Target, a DUF11 domain-containing protein from Cyanobacteriota: MKRWSISLGAVALIAATLPFLNGTPVMASLQQAGAAIAERLQRPEVKLNLAVEKQTVMVNEQGQKQVKWNALQGKALVEPGNVLRYSLTGKNAGDLPAQGIELTQPIPKGTKFVLNSATTNSAGQITYSIDNGKTFVEAPTVTVTLADGKTVERPAPAEAYTHVRWNLAKDLNPQAALMAAYQVEVR

Starting minibinder, 69 residues: MKKYRIIYKPGSARLPPEDVEGLDQPPVYIKYFGPSQLVDADDFTPEELKELEEEDVEEVEEVEEEEEE

In silico complex, binder last:
């Protein structure tokens, strides 16, 4: 396991400019002060929850197709051809806005992405990777060689999708919530 | 009086993989930032500020405030 690869800007080590206070009365007090400072600082805190549903398609007595989504819980079985909907909900339980929210979901092994199924209830951009997360674009393409030897760009097939990403355009204020969803087909 | 701006590190979250049997569900990754937060240096010791840098803080930036009067 790698330790967190949070890209530390490491740019400005400003600690050298921090004031130093003398006269710490008790070591136990210093430890308590550290915990108290963490409690005093405001921060964003987005809590995520995942829900998974399995699609059932039925035909009513009028011959109309009805799509039903049934929640899956730990004992649910899935079979090739089943369509699953993953719903991500997030709530900012913190005291400050969460800015620049980016959600990235690798497509689960053993499934394929359902094209055009990614949604969100917030303004933002949805992009996809077909190269295992190295690049993300809105409309991935692949190069196809035609019978005459010429090449053209075609929309990438569903099986090529490796990741879905949501970049939200607005801050998520305290107590506000977001929703993102996507679908996969079990292989 | 000095004020410091605390810049929080982006986070990530792992969702439970046990919700669907038979599928290897990878985690969802989330990144976000908080706005810079000015901290009155008189409220914290250098040790407290250093502890913040080891947890959620990406950067602590000293902000000079021009006092008036």
């Amino acid at each position: 396991m790698k330790r967190w690869s949070i890209s530390l800007g490491a740019v400005a080590l400003i600690a050298a400019t921090l004031p130093f206070l003398n006269g710490t009365p008790v070591m136990a007090s210093l430890q308590q002060a550290g915990a108290a400072i963490a409690e005093r600082l405001q921060r964003p805190e987005v809590k995520l929850n995942l829900a998974v549903e399995k699609q059932t398609v039925m035909v009513n007595e009028q011959g109309q197709k009805q799509v039903k989504w049934n929640a899956l819980q730990g004992k649910a079985l899935v079979e090739p051809g089943n369509v699953l909907r993953y719903s991500l909900t997030g709530k900012n339980a913190g005291d400050l806005p969460a800015q620049g929210i980016e959600l990235t979901q690798p497509i689960p092994k053993g499934t394929k992405f359902v094209l055009n199924s990614a949604t969100t209830n917030s303004a933002g951009q949805i992009t996809y990777s077909i190269d295992n997360g190295k690049t993300f674009v809105e409309a991935p393409t692949v190069t196809v060689t035609l019978a005459d030897g010429k090449t053209v760009e075609r929309p990438a097939p569903a099986e090529a999708y490796t990741h879905v990403r949501w970049n939200l355009a607005k801050d998520l204020n305290p107590q506000a919530a977001l929703m993102a969803a996507y679908q996969v087909e079990v292989r | 009086m000095k004020k410091y701006r605390i810049i929080y590190k982006p986070g990530s979250a792992r969702l439970p993989p046990e919700d669907v049997e038979g599928l290897d569900q990878p985690p969802v990754y989330i990144k976000y930032f908080g706005p810079s937060q000015l901290v009155d240096a008189d409220d914290f010791t250098p040790e407290e500020l250093k502890e913040l840098e080891e947890e959620d803080v990406e950067e602590v930036e000293e902000v000079e405030e021009e006092e008036e009067e």

The site included a largely hydrophobic target surface around V46, L48, L50 and L88, the exposed strand edge at E102–Q105, and a helix bearing I37 and A38. Binder residues 28–31 paired with that edge, flanked by loops.

All structures and binding effects described here are computed predictions, not measurements. Each variant was compared with the template, the best design up to that point.

## Variant 1

P10→L and A41→Y left predicted affinity about the same. Neither binder position had held a steady contact. Although the pose shifted, L10 only grazed target V46 and Y41 found no partner.

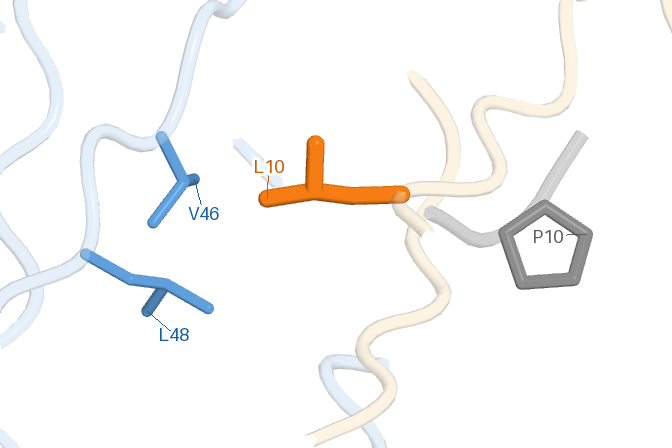
P10→L near target V46 and L48, with the old binder overlaid on the new pose; close-ups show old side chains gray, new ones orange and target residues blue. These views use one predicted model apiece and draw its polar contacts as dashes; a bond that most other predictions lack is treated as absent in the text.

## Variant 2

Q25→I with E58→D was predicted to be harmless, with no gain. Binder residue 25 traded its hydrogen bond and packing with target Y86 for hydrophobic contact with L50 and V52. In the shifted pose, the binder's D24 backbone bonded to Y86 instead, perhaps compensating. Position 58 had little contact to lose.

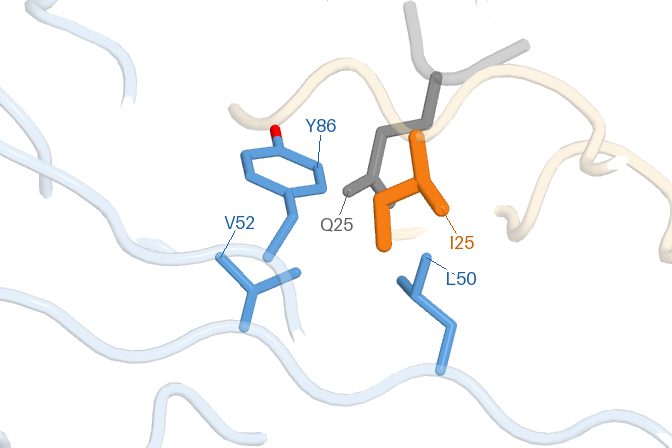
Q25→I with target L50, V52 and Y86.

## Variant 3

Predicted affinity was lower with Q25→R and Q37→H. Binder R25 left target Y86 for V52, while H37 lost glutamine's hydrogen bond to the target Q42 backbone. Since variant 2 had tolerated replacing Q25, the likelier costs were that missing bond or arginine's charge beside a hydrophobic surface.

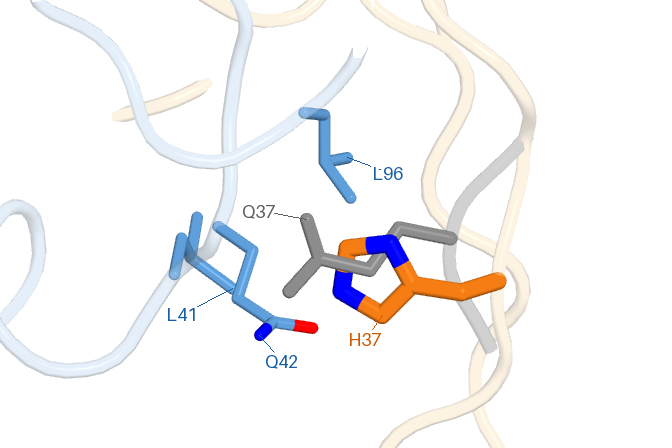
Q37→H with target L41, Q42 and L96.

## Variant 4

F33→Y and E53→L brought a large predicted gain, and this variant became the template. Binder Y33 kept the backbone hydrogen bond to target Q99 and added packing against Q99 and G100. Where E53 had lacked a steady partner, leucine met target A38 and L41, a nonpolar patch suited to a greasy side chain. The pose also shifted, and neither substitution could be credited alone.

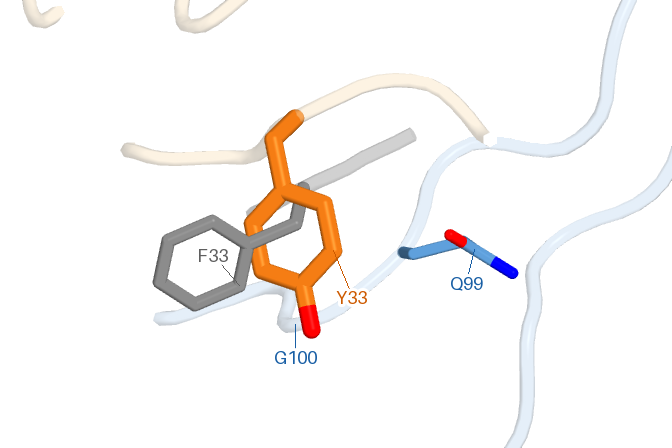
F33→Y with target Q99 and G100.

## Variant 5

L23→I plus G34→A was predicted to diminish binding. Both binder residues gained contacts: I23 added target P108 and V186, and A34 settled against P44. However, the backbones of binder P26 and P27 lost their hydrogen bonds to target Q105, suggesting that the extra packing disturbed the approach to the strand edge.

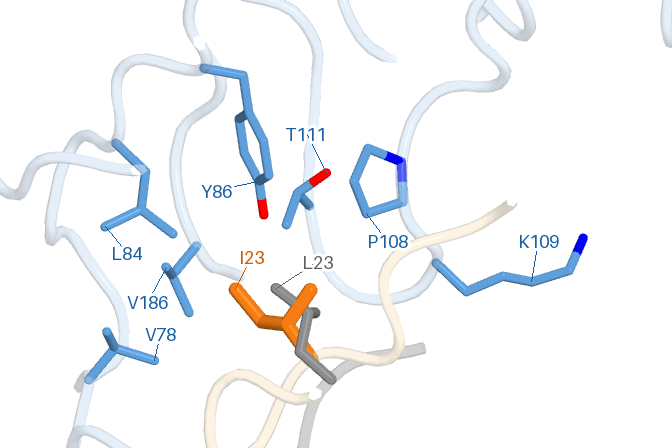
L23→I among target V78, P108, T111 and V186.

## Variant 6

The pair E21→Y and Y33→L gave a predicted loss. Binder E21 had rested on target K75 and L77 and shared a backbone hydrogen bond with A76; tyrosine merely packed against A76. Binder L33 kept its backbone bond but not the ring's contact with target Q99 and G100. Either loss could have been responsible.

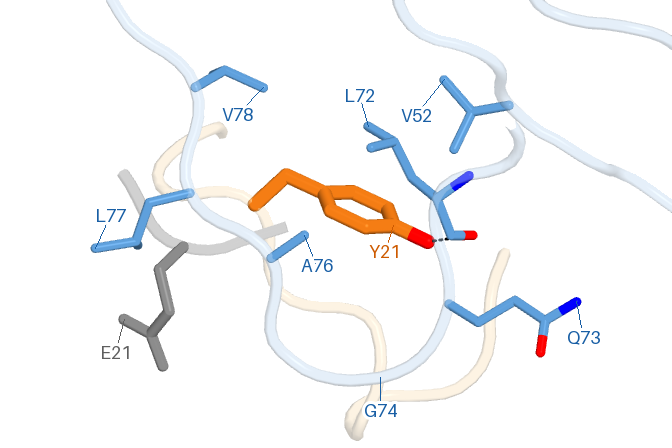
E21→Y beside target G74, A76 and L77.

## Variant 7

With P26→L and K31→R, predicted affinity was far lower. Binder P26 had packed against target P106 and P108 while its backbone bonded to Q105. Leucine lost both P106 and that bond, leaning toward Y86. Binder R31 preserved the backbone pairing with target E102, which pointed to the proline as the likelier cause.

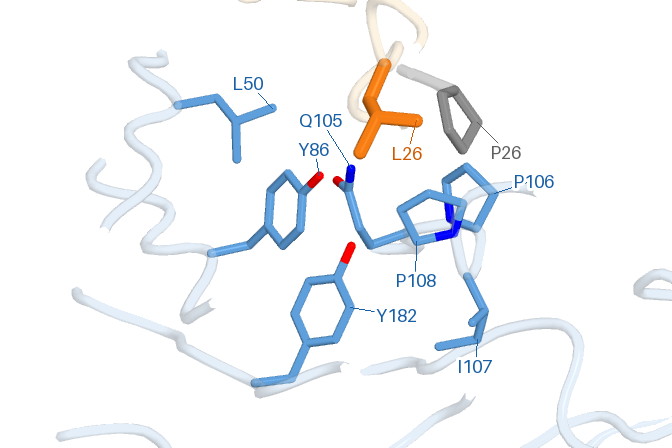
P26→L with target Y86, Q105, P106 and P108.

## Variant 8

Y8→W together with E54→L was predicted to be harmful. The binder's larger ring stayed on target R43 but exchanged P44 for L41. Binder L54 gave up glutamate's salt bridge to R43 and found nothing in return, so leucine seemed a poor match for this charged spot.

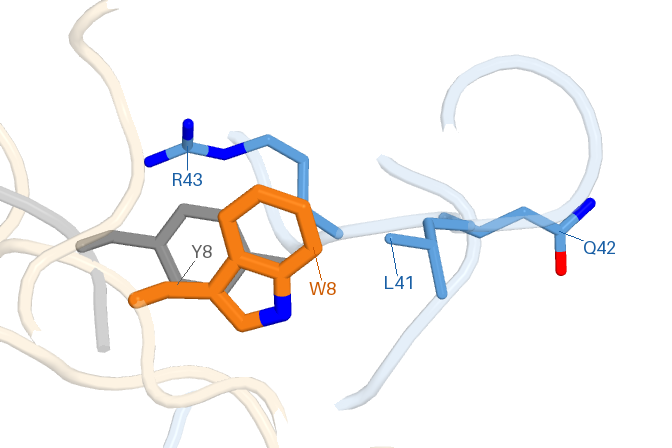
Y8→W near target L41, Q42 and R43, with the old binder overlaid on the new pose.

## Variant 9

A13→K and Y32→G caused a large predicted loss. No reliable bound arrangement emerged, so new contacts could not be assessed. Binder Y32 had sat among target P44, V46, A98 and I101, hydrogen-bonding to the V46 backbone, and glycine would leave that pocket empty. Lysine would also put a charge where binder A13 had touched hydrophobic target L48.

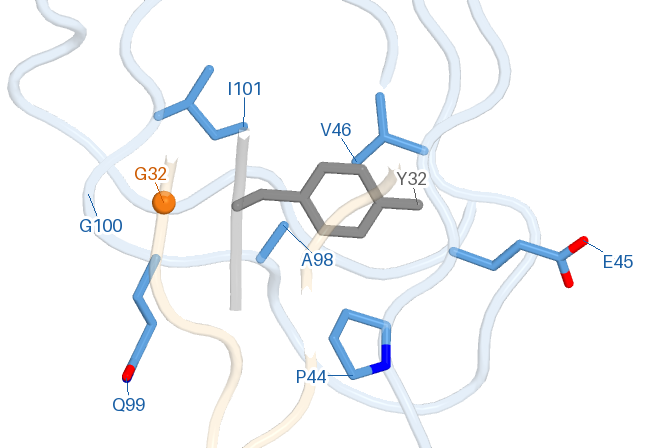
Y32→G with target P44, V46, A98 and I101.

## Variant 10

Y32→W with L53→E was predicted to diminish binding sharply. In a shifted pose, binder W32 bonded to the target P44 backbone instead of V46 and no longer reached I101. Restoring binder E53 removed the packing on target A38 and L41. A poorer pocket fit and the vacated patch may both have mattered.

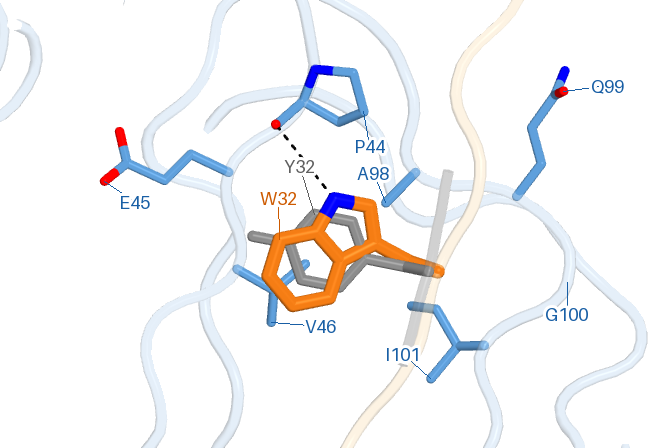
Y32→W with target P44, E45, V46, A98 and I101.

## Variant 11

L15→A and D56→E made no appreciable difference to predicted affinity. Binder A15 still touched target L50, A51 and V52 and added Y86, so a small side chain apparently sufficed. Binder E56 lost aspartate's salt bridge to target R43 without an evident net cost.

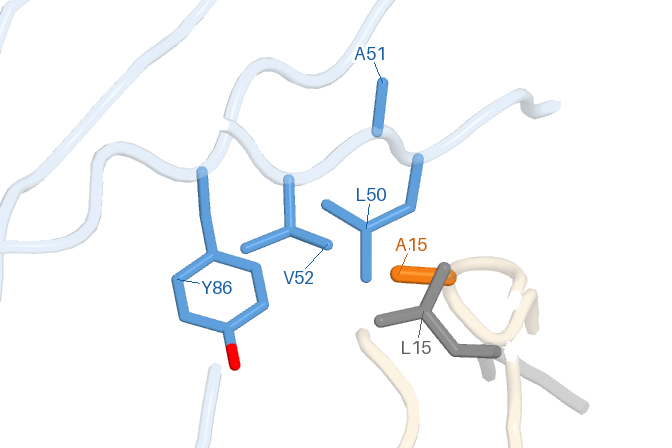
L15→A with target L50, A51, V52 and Y86.

## Variant 12

Predicted affinity fell with A13→G and Q37→I. Without a methyl group, binder residue 13 no longer touched target L48. Binder I37 kept only target L41, losing Q42 and L96. As in variant 3, the hydrogen bond to the Q42 backbone disappeared, suggesting a role for glutamine's amide.

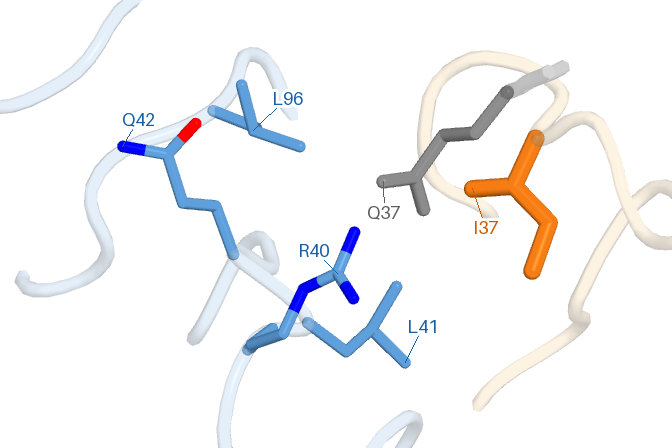
Q37→I with target L41, Q42 and L96.

## Variant 13

K31→E and L53→F were predicted to be very harmful. Binder E31 kept its backbone pairing but placed a negative charge beside target E102. Binder F53 added target V11 and I37 to leucine's contacts, and the pose shifted. Charge repulsion, the ring's bulk or both may have outweighed the extra packing.

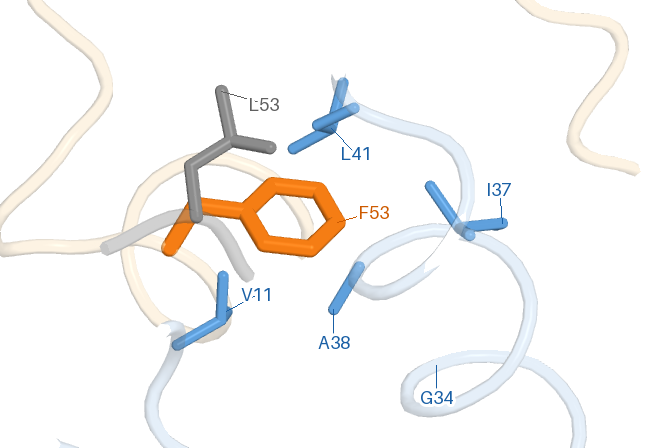
L53→F with target V11, I37, A38 and L41.

## Variant 14

A large predicted loss followed P26→L and D56→E. Binder L26 again lost target P106 and the hydrogen bond to Q105, whereas E56 retained the salt bridge to target R43. Because D56→E had been tolerated in variant 11, suspicion again fell on removing the proline.

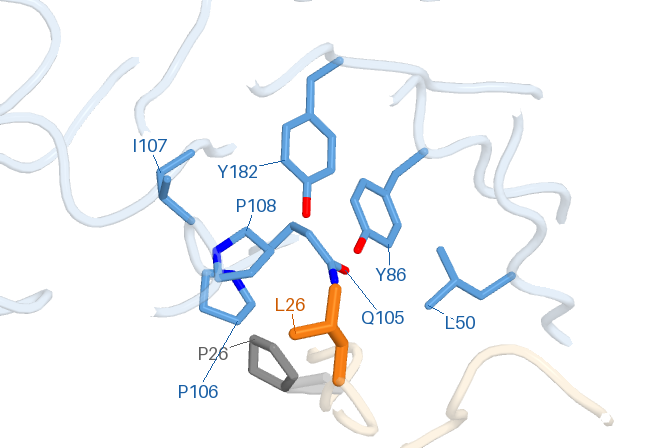
P26→L with target Y86, Q105, P106 and P108.

## Variant 15

V28→I and Y29→I were predicted to boost binding, and the result became the new template. Binder I28 kept target L88 and Q105 and also reached L50 and L103, plausibly filling the hydrophobic space better. Binder I29 lost tyrosine's contact with target P106 but kept the backbone pairing with T104. Isoleucine's preference for strands may have helped, though the substitutions were not tested separately.

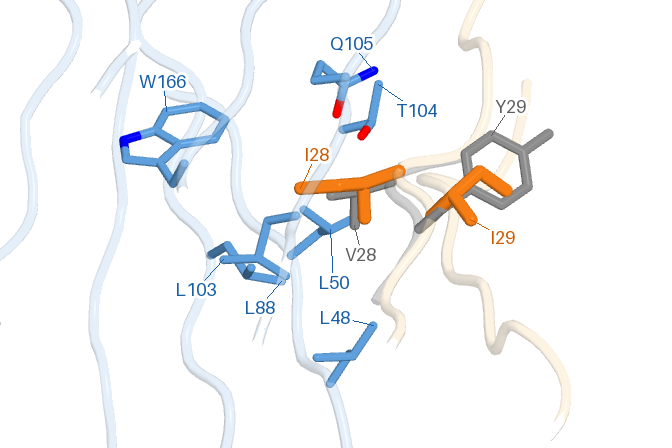
V28→I and Y29→I with target L50, L88, L103, T104 and Q105.

## Variant 16

P26→E with I29→L left predicted affinity much lower. Binder E26 touched target P106 but lost P108 and the hydrogen bond to Q105. Binder L29 still paired with target T104, making position 26 the more probable source of the loss.

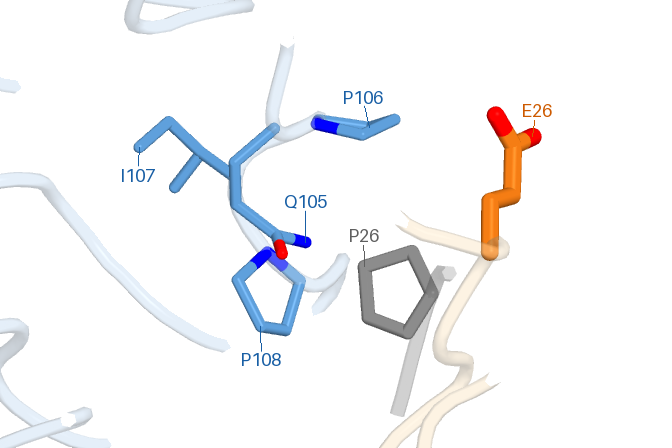
P26→E with target Q105, P106 and P108.

## Variant 17

D24→E and P26→G produced a steep predicted loss. Binder residue 24 only brushed target P108 and K109, before and after. Binder G26 hardly met target P106 and lost the Q105 bond, probably because glycine offers neither proline's packing surface nor its rigidity.

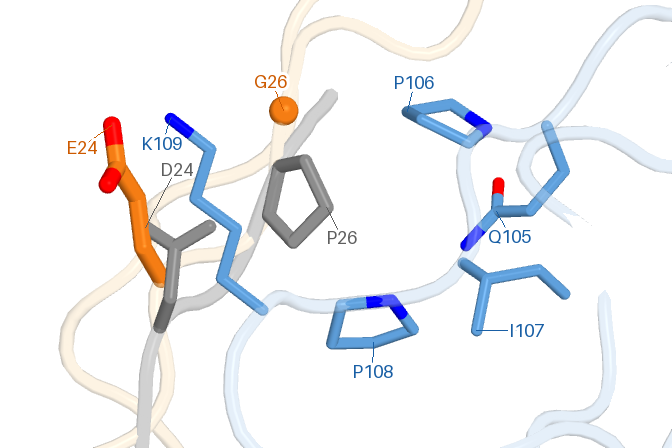
P26→G and D24→E with target Q105, P106, P108 and K109.

## Variant 18

P26→G alongside E66→G was predicted to diminish binding greatly. Binder G26 again lost its hold on target Q105, P106 and P108. Position 66 had no steady contact in either form, strengthening the inference that the proline mattered.

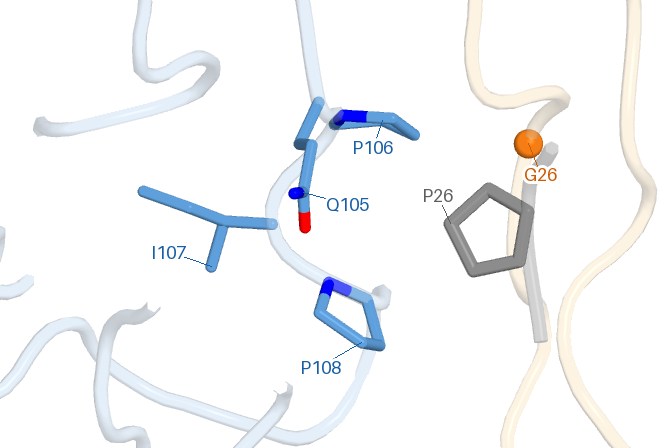
P26→G with target Q105, P106 and P108.

## The best design and what the target favors

Variant 15 was the best overall, carrying F33→Y, E53→L, V28→I and Y29→I. Its predicted affinity was far higher than the starting design's, and its interface was modelled with confidence.

Final sequence: MKKYRIIYKPGSARLPPEDVEGLDQPPIIIKYYGPSQLVDADDFTPEELKELLEEDVEEVEEVEEEEEE

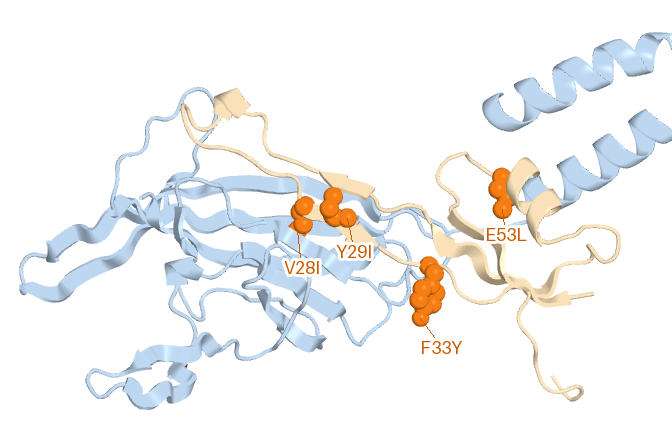
The final complex, with the target pale blue, the binder pale orange and side chains that differ from the start as orange spheres.

The predictions favored a binder strand paired with target E102–T104, with isoleucines at 28 and 30 facing the hydrophobic surface and another at 29. Proline at binder position 26 had the strongest support: every variant replacing it lost the bond to target Q105 and showed a large predicted loss.

Other preferences rested on fewer paired substitutions. They were tyrosine at 32 for the pocket around target V46 and I101, tyrosine at 33 against Q99 and G100, glutamine at 37 for the Q42 backbone, and leucine at 53 on A38 and L41. Alanine at 13 suited target L48, and glutamate at 54 suited R43. Binder positions 10, 15, 41, 56 and 58 appeared more forgiving.

The predictions argued against an acid at binder position 31 beside target E102, charges on the hydrophobic patches, and larger rings at 32 or 53. They also discouraged gaining packing at the expense of hydrogen bonds along the strand edge.